The starting design is a 91-residue minibinder that lays two helices against a carrier domain-containing protein from Pseudomonas.

Target sequence: MCSATAAALQTQVMNDVLGLCARLLKVTQEQLHAGQNFFALGGSSLQALQLCALLEQRHPQLCGEDGIDLTLIVGTATLGEFVDALLQGAVGRPVGAISEGEL

Starting design: SREALEEALRILLRKKRAVRPHVEEWNKRLREAAQVLVDAKASGASEEAVEEARRRAIETFRIALPPDVEEHLINIGIRRVRRRLAELAAQ

Modelled complex:
């Protein structure tokens, strides 16, 4: 039961990340998959900040007081690992935290 | 005042010129560091080698303000000043 809910959230967040990456990188979502790296695809620091800001808007429960830690996307080899790290960091976080929409 | 806005514009354009050469080099360094991490993971390198590649990628981000972010902020400032100058010219 909890496992199925966690898997559904992981799938939802993963799909959102792929869609946002497609928008920011100006490619079709068909060109993207979980095994790719944002920066190897040509993503910039600015675009990584924009990705995190958009994710905070969609999923405020994924961020702490300072928003999503940019080192999560820098320090993970794949977008799938990035999503897993986001979800691992979100365990026990209060619902309704104000997102950081700066940039 | 118009004079203050024109001076602010000159300062911003000077700052943009100073940062622009670093933006492309920064993006290249970032992409190269990310590729090292990707290659280590894909080749089945040891946990220690993957962790070293991860640490190096994070170290690349240790600068306080990435040049591409700095240029973006400067461009926002330039647009604001130009808008205000245009508004004054229309009065």
């Amino acid at each position: 039961m909890c496992s199925a809910t966690a898997a559904a959230l992981q799938t939802q967040v993963m799909n959102d990340v792929l869609g946002l990456c497609a928008r920011l990188l100006k490619v079709t979502q068909e060109q993207l998959h979980a095994g790719q790296n944002f920066f190897a695809l040509g993503g910039s620091s600015l675009q990584a900040l924009q990705l995190c800001a958009l994710l905070e808007q969609r999923h405020p429960q994924l961020c702490g007081e300072d928003g999503i830690d940019l080192t999560l996307i820098v320090g993970t080899a794949t977008l799938g690992e990035f999503v897993d790290a986001l979800l691992q960091g979100a365990v026990g976080r209060p619902v309704g935290a104000i997102s950081e929409g700066e940039l | 005042s118009r004079e203050a806005l024109e001076e602010a514009l000159r300062i911003l354009l000077r700052k943009k010129r100073a940062v622009r050469p670093h933006v492309e080099e920064w993006n290249k360094r970032l992409r190269e560091a990310a590729q090292v991490l990707v290659d280590a993971k894909a080749s089945g390198a040891s946990e220690e080698a993957v962790e070293e590649a991860r640490r190096r990628a994070i170290e690349t981000f240790r600068i306080a303000l990435p040049p591409d972010v700095e240029e973006h902020l400067i461009n926002i400032g330039i647009r604001r000043v130009r808008r205000r100058l245009a508004e004054l010219a229309a009065q």

All structures and binding effects described here are computed with a model rather than measured.

On the binder's first helix, Leu30 and Ala34 cover target Phe39, Leu37 lies across target Gly75, Thr76 and Ala77, and Lys41 forms a salt bridge with target Glu81. On the second helix, Phe61 rests against target Phe39, Ser45, Leu70 and Val74. Further along, binder Pro66, Asp68, Val69 and His72 gather around target Ser45 and Leu46.

Step 1 introduces R31W and F61Q, and with them the complex is predicted to be less stable. On the first helix, Trp31 hydrogen-bonds to the backbone of target Ala40, which arginine only grazed. Gln61 hydrogen-bonds to target Ser45 and still meets Val74, but gives up the ring's contacts with target Phe39 and Leu70. The lost hydrophobic packing may outweigh the new bonds, and the starting sequence remains the working design.

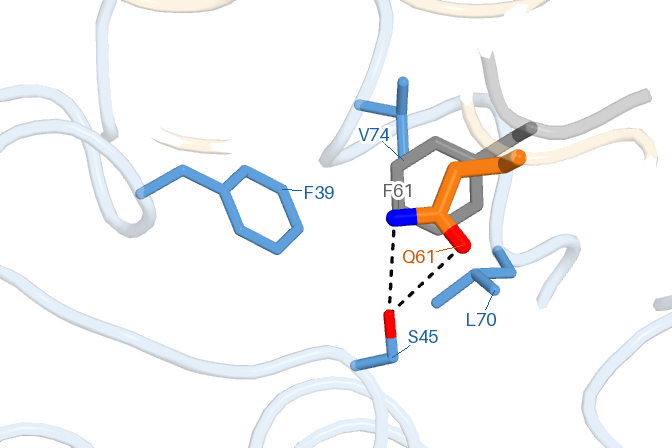
F61Q is shown with target Phe39, Ser45, Leu70 and Val74, with the old side chain in gray, the new one in orange and the target's residues in blue. Only one of the repeated predictions is pictured each time, with dashes for its possible hydrogen bonds; only those that persist from model to model count as bonds in the text.

In step 2, the V38I and A86E variant has a predicted affinity that holds about steady. Ile38 leans on target Asn37 as valine did, and position 86, far along the second helix, has no lasting contact with the target in either form. Binder Lys41 adds some packing against target Glu81, but neither mutation is kept.

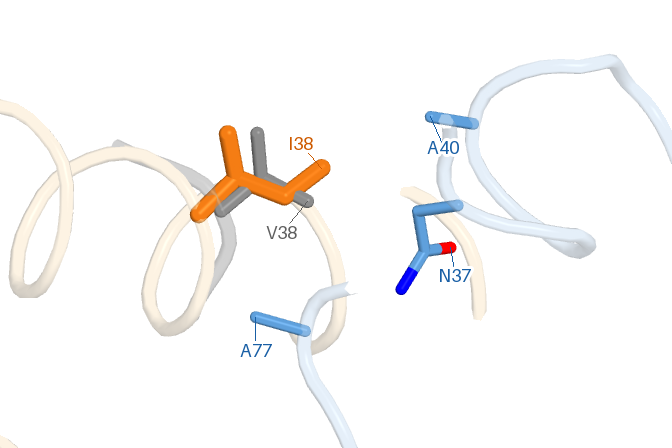
V38I is shown with target Asn37, Ala40 and Ala77.

In step 3, L30A with L37T is likely to be highly detrimental to binding relative to the working design. Ala30 no longer reaches target Phe39 or Ser45, and Thr37 keeps target Ala77 but loses Gly75 and Thr76. Binder Lys41 also comes away from target Ala77, and binder Phe61 from target Leu70. Shortening both leucines probably strips much of the nonpolar contact from the first helix, and the pair is discarded.

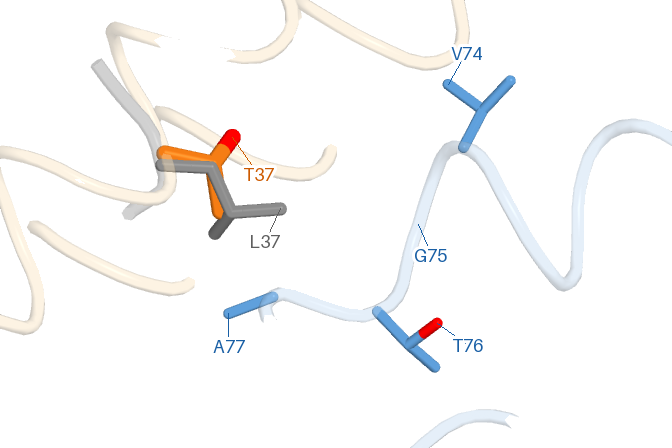
L37T is shown beside the target stretch from Val74 to Ala77.

Step 4 brings L30F and A57R, which probably leave the binder holding the target far less tightly. Phe30 retains leucine's contacts and adds target Val74. On the second helix, Arg57 presses against that same valine and hydrogen-bonds to its backbone, where alanine hardly reached it, while binder Phe61 loses target Ser45. These contacts do not explain so large a decline, though crowding by two bigger side chains is possible. Neither is kept.

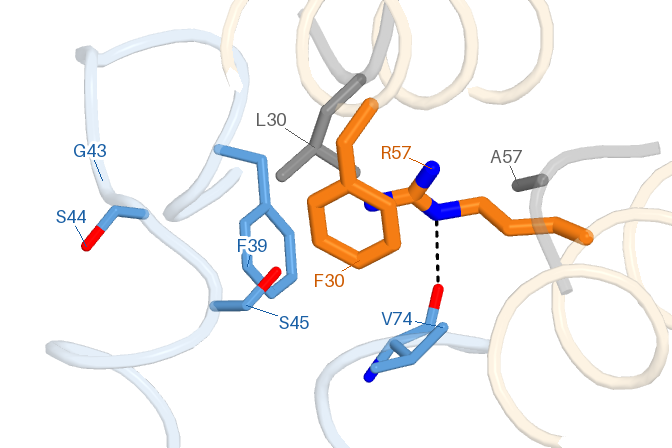
L30F and A57R are shown with target Phe39, Gly43, Ser44, Ser45 and Val74.

In step 5, the complex formed by the binder bearing Q35W and A57P is likely about as tight as with the working design. Trp35 turns a marginal contact with target Ala40 into firmer packing, and Pro57 does likewise at target Val74, which binder Ile58 now also meets. The added contact brings no clear predicted benefit, so the working design stands.

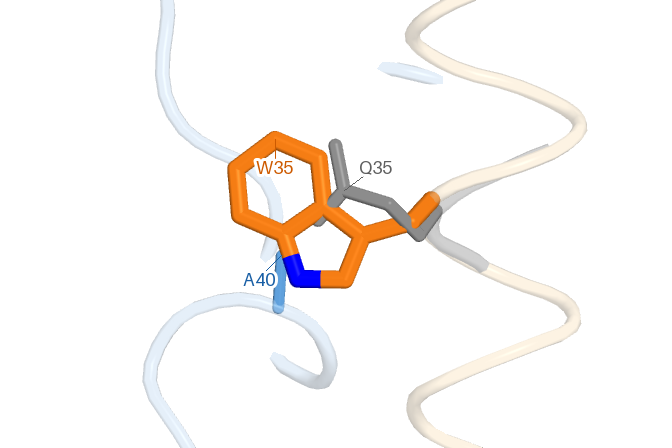
Q35W is shown with target Ala40.

When the binder acquires P66A and D68E in step 6, the complex is expected to be far more stable. Ala66 gives up proline's contact with target Ser45. Glu68 keeps aspartate's hydrogen bonds to the backbone of target Ser45 and Leu46 and adds bonds to the side chains of target Ser44 and Ser45. Binder Asn27 now meets target Ser44 and bonds to the Ser45 backbone, while binder Trp26, Leu37 and Val69 lose their respective links to target Ser45, Thr76 and Leu46.

This site begins a target helix, where exposed backbone amides and serine hydroxyls suit a carboxylate. Removing proline may also let the binder's second helix settle differently, but the two effects cannot be separated. Both mutations enter the working design.

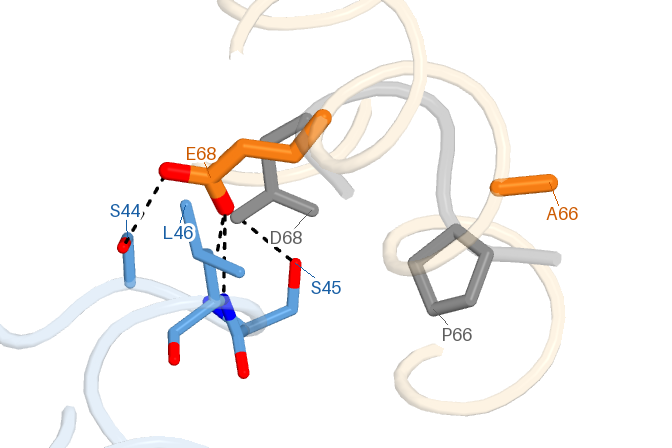
D68E and P66A are shown with target Ser44, Ser45 and Leu46.

For the L30Y and E68K variant of step 7, the predicted affinity declines sharply. The model cannot place this binder on the target with confidence, so there are no new contacts to read. Lysine puts a positive charge where glutamate accepted hydrogen bonds from target Ser44, Ser45 and Leu46, and tyrosine may be too bulky for leucine's place beside target Phe39. Either could be responsible, and both are dropped.

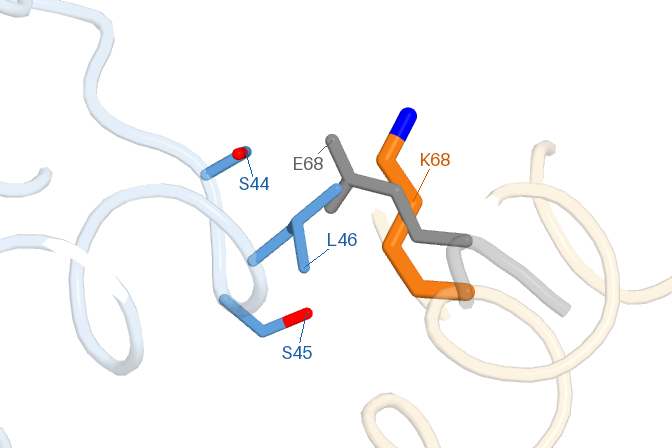
E68K is shown with target Ser44, Ser45 and Leu46.

In step 8, V38I with K41V is likely neutral for binding relative to the working design. Ile38 again preserves the contact with target Asn37. Val41 still touches target Ala77 but cannot form lysine's salt bridge with target Glu81. That bridge therefore seems to contribute little, as is common for ion pairs exposed to water. The working design is unchanged.

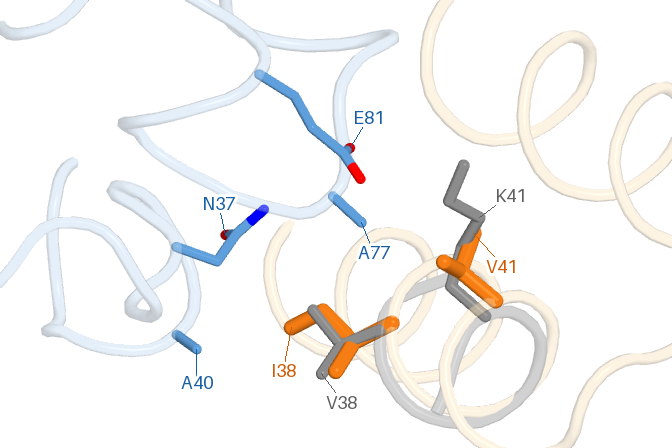
V38I and K41V are shown with target Asn37, Ala40, Ala77 and Glu81.

Step 9 makes L30E and R54V, which probably leave the binder much more weakly attached. Glu30 loses leucine's hold on target Phe39 and Ser45, and Val54, on the second helix, loses arginine's packing and backbone hydrogen bond at target Gly75. The binder shifts on the target, and its Asn27 contacts and Lys41 salt bridge go too. A carboxylate is presumably a poor partner for the aromatic ring, and valine is too short to stand in for arginine. Neither is carried forward.

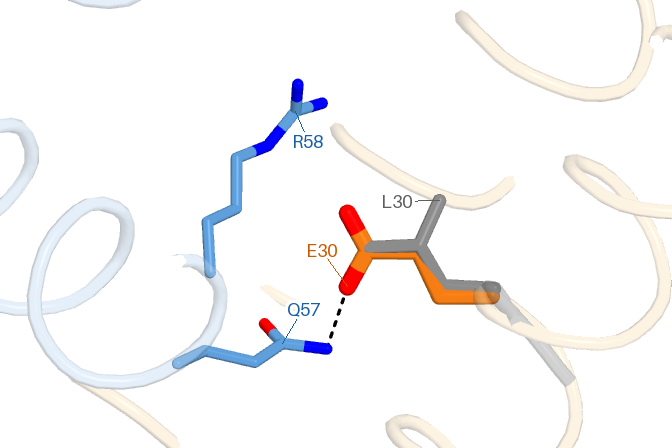
L30E is shown with target Gln57 and Arg58, with the old binder laid onto the new pose.

In step 10, the binder bearing R54L and A64K forms a complex that is likely far looser than that of the working design. No reliable placement emerges, so any explanation rests on the old contacts. Leucine cannot reproduce the Arg54 side chain's hydrogen bond to the backbone of target Gly75. Binder Ala64 lies close enough for its backbone to bond to target Ser45, and a long, charged lysine may disturb that approach. The pair is set aside.

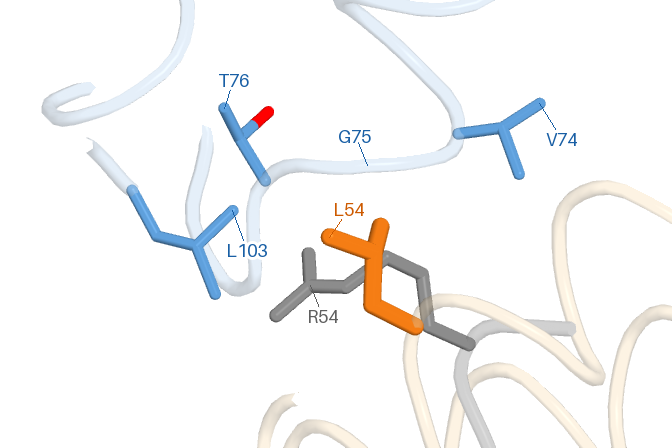
R54L is shown with target Val74, Gly75, Thr76 and Leu103.

With F61Y and L65F in step 11, the complex is predicted to be less stable. Tyr61 gains target Phe39 and a hydrogen bond to the backbone of target Ser45, but loses target Leu70. One turn along the second helix, Phe65 keeps leucine's contact with target Ser45 and extends to Leu49. Like glutamine earlier, tyrosine brings a polar group to a largely nonpolar patch, which may be costly, although the bulk of Phe65 could also matter. Neither is kept.

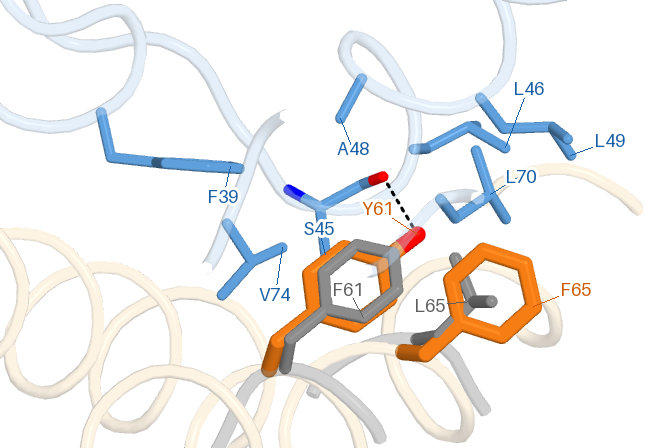
F61Y and L65F are shown with target Phe39, Ser45, Leu49, Leu70 and Val74.

For the L30M and R31Y variant of step 12, the computed affinity falls steeply. Met30 keeps leucine's partners and adds target Ser44. Tyr31 lies against target Phe39, Gly42 and Gly43 and bonds to the Gly42 backbone, where arginine made only glancing contact with the target. However, binder Asn27 loses target Ser44, and both Asn27 and Ala64 lose their hydrogen bonds to target Ser45. The new packing may come at the expense of that polar network, and the working design stays as it is.

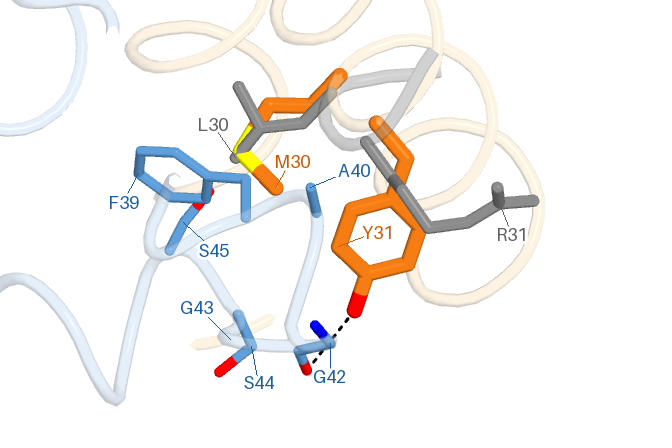
R31Y and L30M are shown with target Phe39, Ala40 and the stretch from Gly42 to Ser45.

In step 13, A34S with L65F is likely detrimental to binding compared with the working design. Ser34 still touches target Phe39 but sets a hydroxyl beside the ring, while Phe65 again reaches target Leu49. Binder Phe61 gains target Phe39, yet the bonds from binder Asn27 and Ala64 to target Ser45 disappear. L65F has now accompanied two predicted declines, which suggests a poor fit without isolating it. Both mutations are dropped.

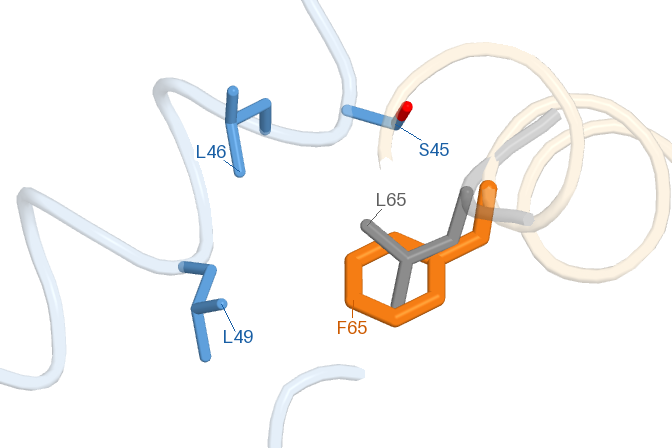
L65F is shown with target Ser45, Leu46 and Leu49.

Step 14 pairs A57F with A64E, probably leaving the binder gripping the target far less tightly. Phe57 reaches target Phe39 and Val74, and binder Arg31 gains target Ala40, but Glu64 loses the backbone bond to target Ser45. Binder Leu30, Leu37 and Ile58 also part from target Ser45, Gly75 and Thr71, respectively. A large residue at position 57 may wedge the surfaces apart, which would fit the results with arginine and compact proline, though the charge at 64 is an equally plausible cause. Neither is retained.

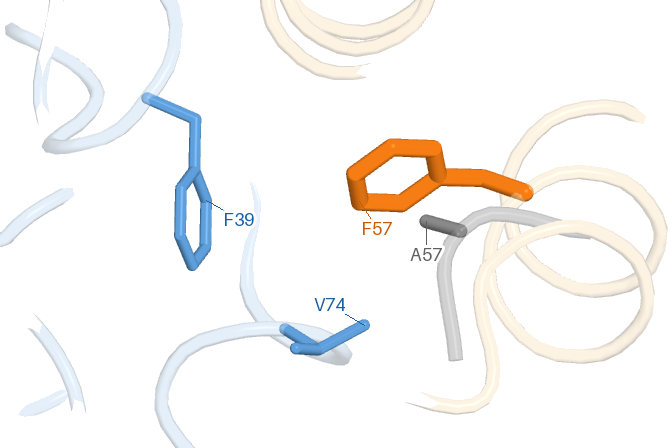
A57F is shown with target Phe39 and Val74.

In step 15, the complex formed by the binder bearing L37Y and E68D is likely tighter than with the working design. Tyr37 keeps leucine's contacts with target Gly75 and Ala77, adds Thr76 and hydrogen-bonds to the Gly75 backbone. Asp68 still bonds to target Ser45 and the Leu46 backbone, though no longer to Ser44 or the Ser45 backbone. Binder Arg31 settles against target Phe39 and Gly42, and binder Phe61 also gains Phe39. The contacts point toward tyrosine as the source of the gain, but it is not tested alone. Both mutations join the working design.

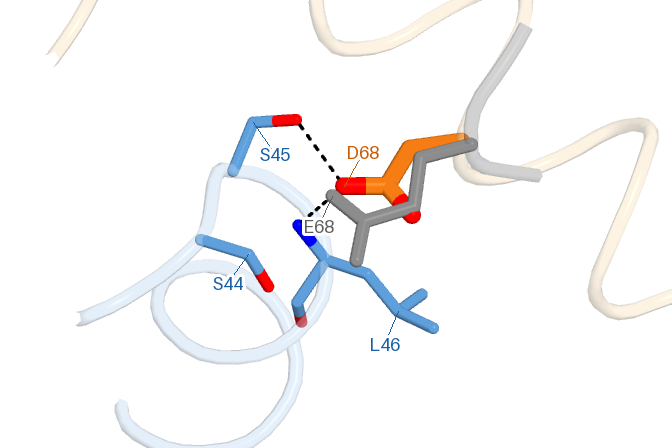
E68D is shown with target Ser44, Ser45 and Leu46.

Once the binder takes on N27Q and Y37F in step 16, the complex is expected to be less stable. Phe37 covers the same target residues as tyrosine but lacks the hydroxyl that bonds to target Gly75. Gln27 still touches target Ser44 but loses asparagine's hydrogen bonds to target Ser45. The binder's backbone bond to that serine moves from Ala64 to Phe61, and binder Arg31 leaves target Phe39 and Gly42. The lost side-chain hydrogen bonds plausibly account for the decline, and neither mutation is kept.

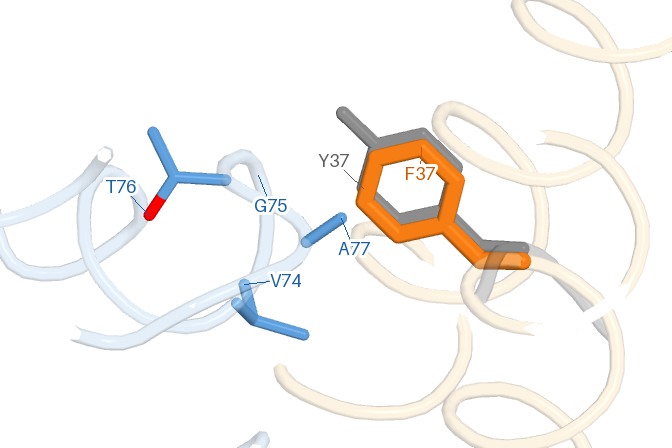
Y37F is shown with target Val74, Gly75, Thr76 and Ala77.

The best design overall is that of step 15, which has a confidently modelled interface and is predicted to bind far better than the starting design. Because position 68 has returned to aspartate, it differs from the start only by L37Y and P66A, so the predicted gain does not require glutamate there.

Final design: SREALEEALRILLRKKRAVRPHVEEWNKRLREAAQVYVDAKASGASEEAVEEARRRAIETFRIALAPDVEEHLINIGIRRVRRRLAELAAQ

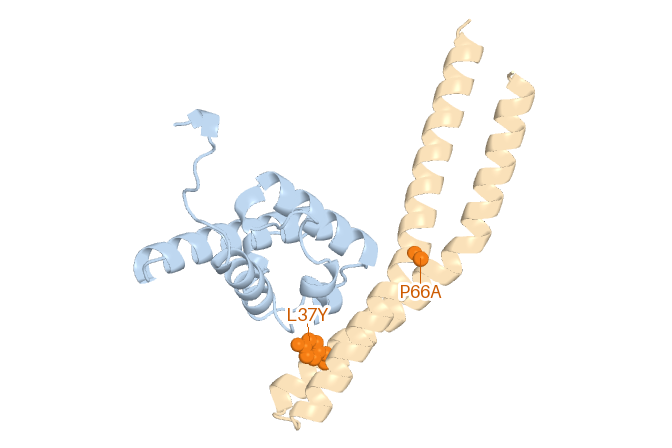
The whole final complex is shown with the target in pale blue, the binder in pale orange and the side chains that differ from the start as orange spheres.

The predictions favor a binder that covers target Phe39, Leu70 and Val74 with closely fitted nonpolar side chains: leucine at 30, alanine at 34 and phenylalanine at 61. Around target Ser44, Ser45 and Leu46, they favor hydrogen bonds from binder Asn27, the Ala64 backbone and an acidic residue of either length at 68, with leucine at 65 and alanine rather than proline at 66. At target Gly75, they favor side chains that both pack and donate a hydrogen bond to the backbone, as binder Tyr37 and Arg54 do. Binder positions 35, 38, 41 and 86 tolerate the changes tried.

Since all mutations come in pairs, what to avoid is inferred rather than isolated. Every replacement of Leu30, whether smaller, aromatic, flexible or charged, accompanies a large predicted loss of binding. The predictions also disfavor polar groups at 34 and 61, aromatic rings at 31 and 65, large residues at 57, aliphatic replacements for Arg54, either charge at 64 and lysine at 68. Extra packing appears to be a poor trade when it disturbs the hydrogen bonds around target Ser45.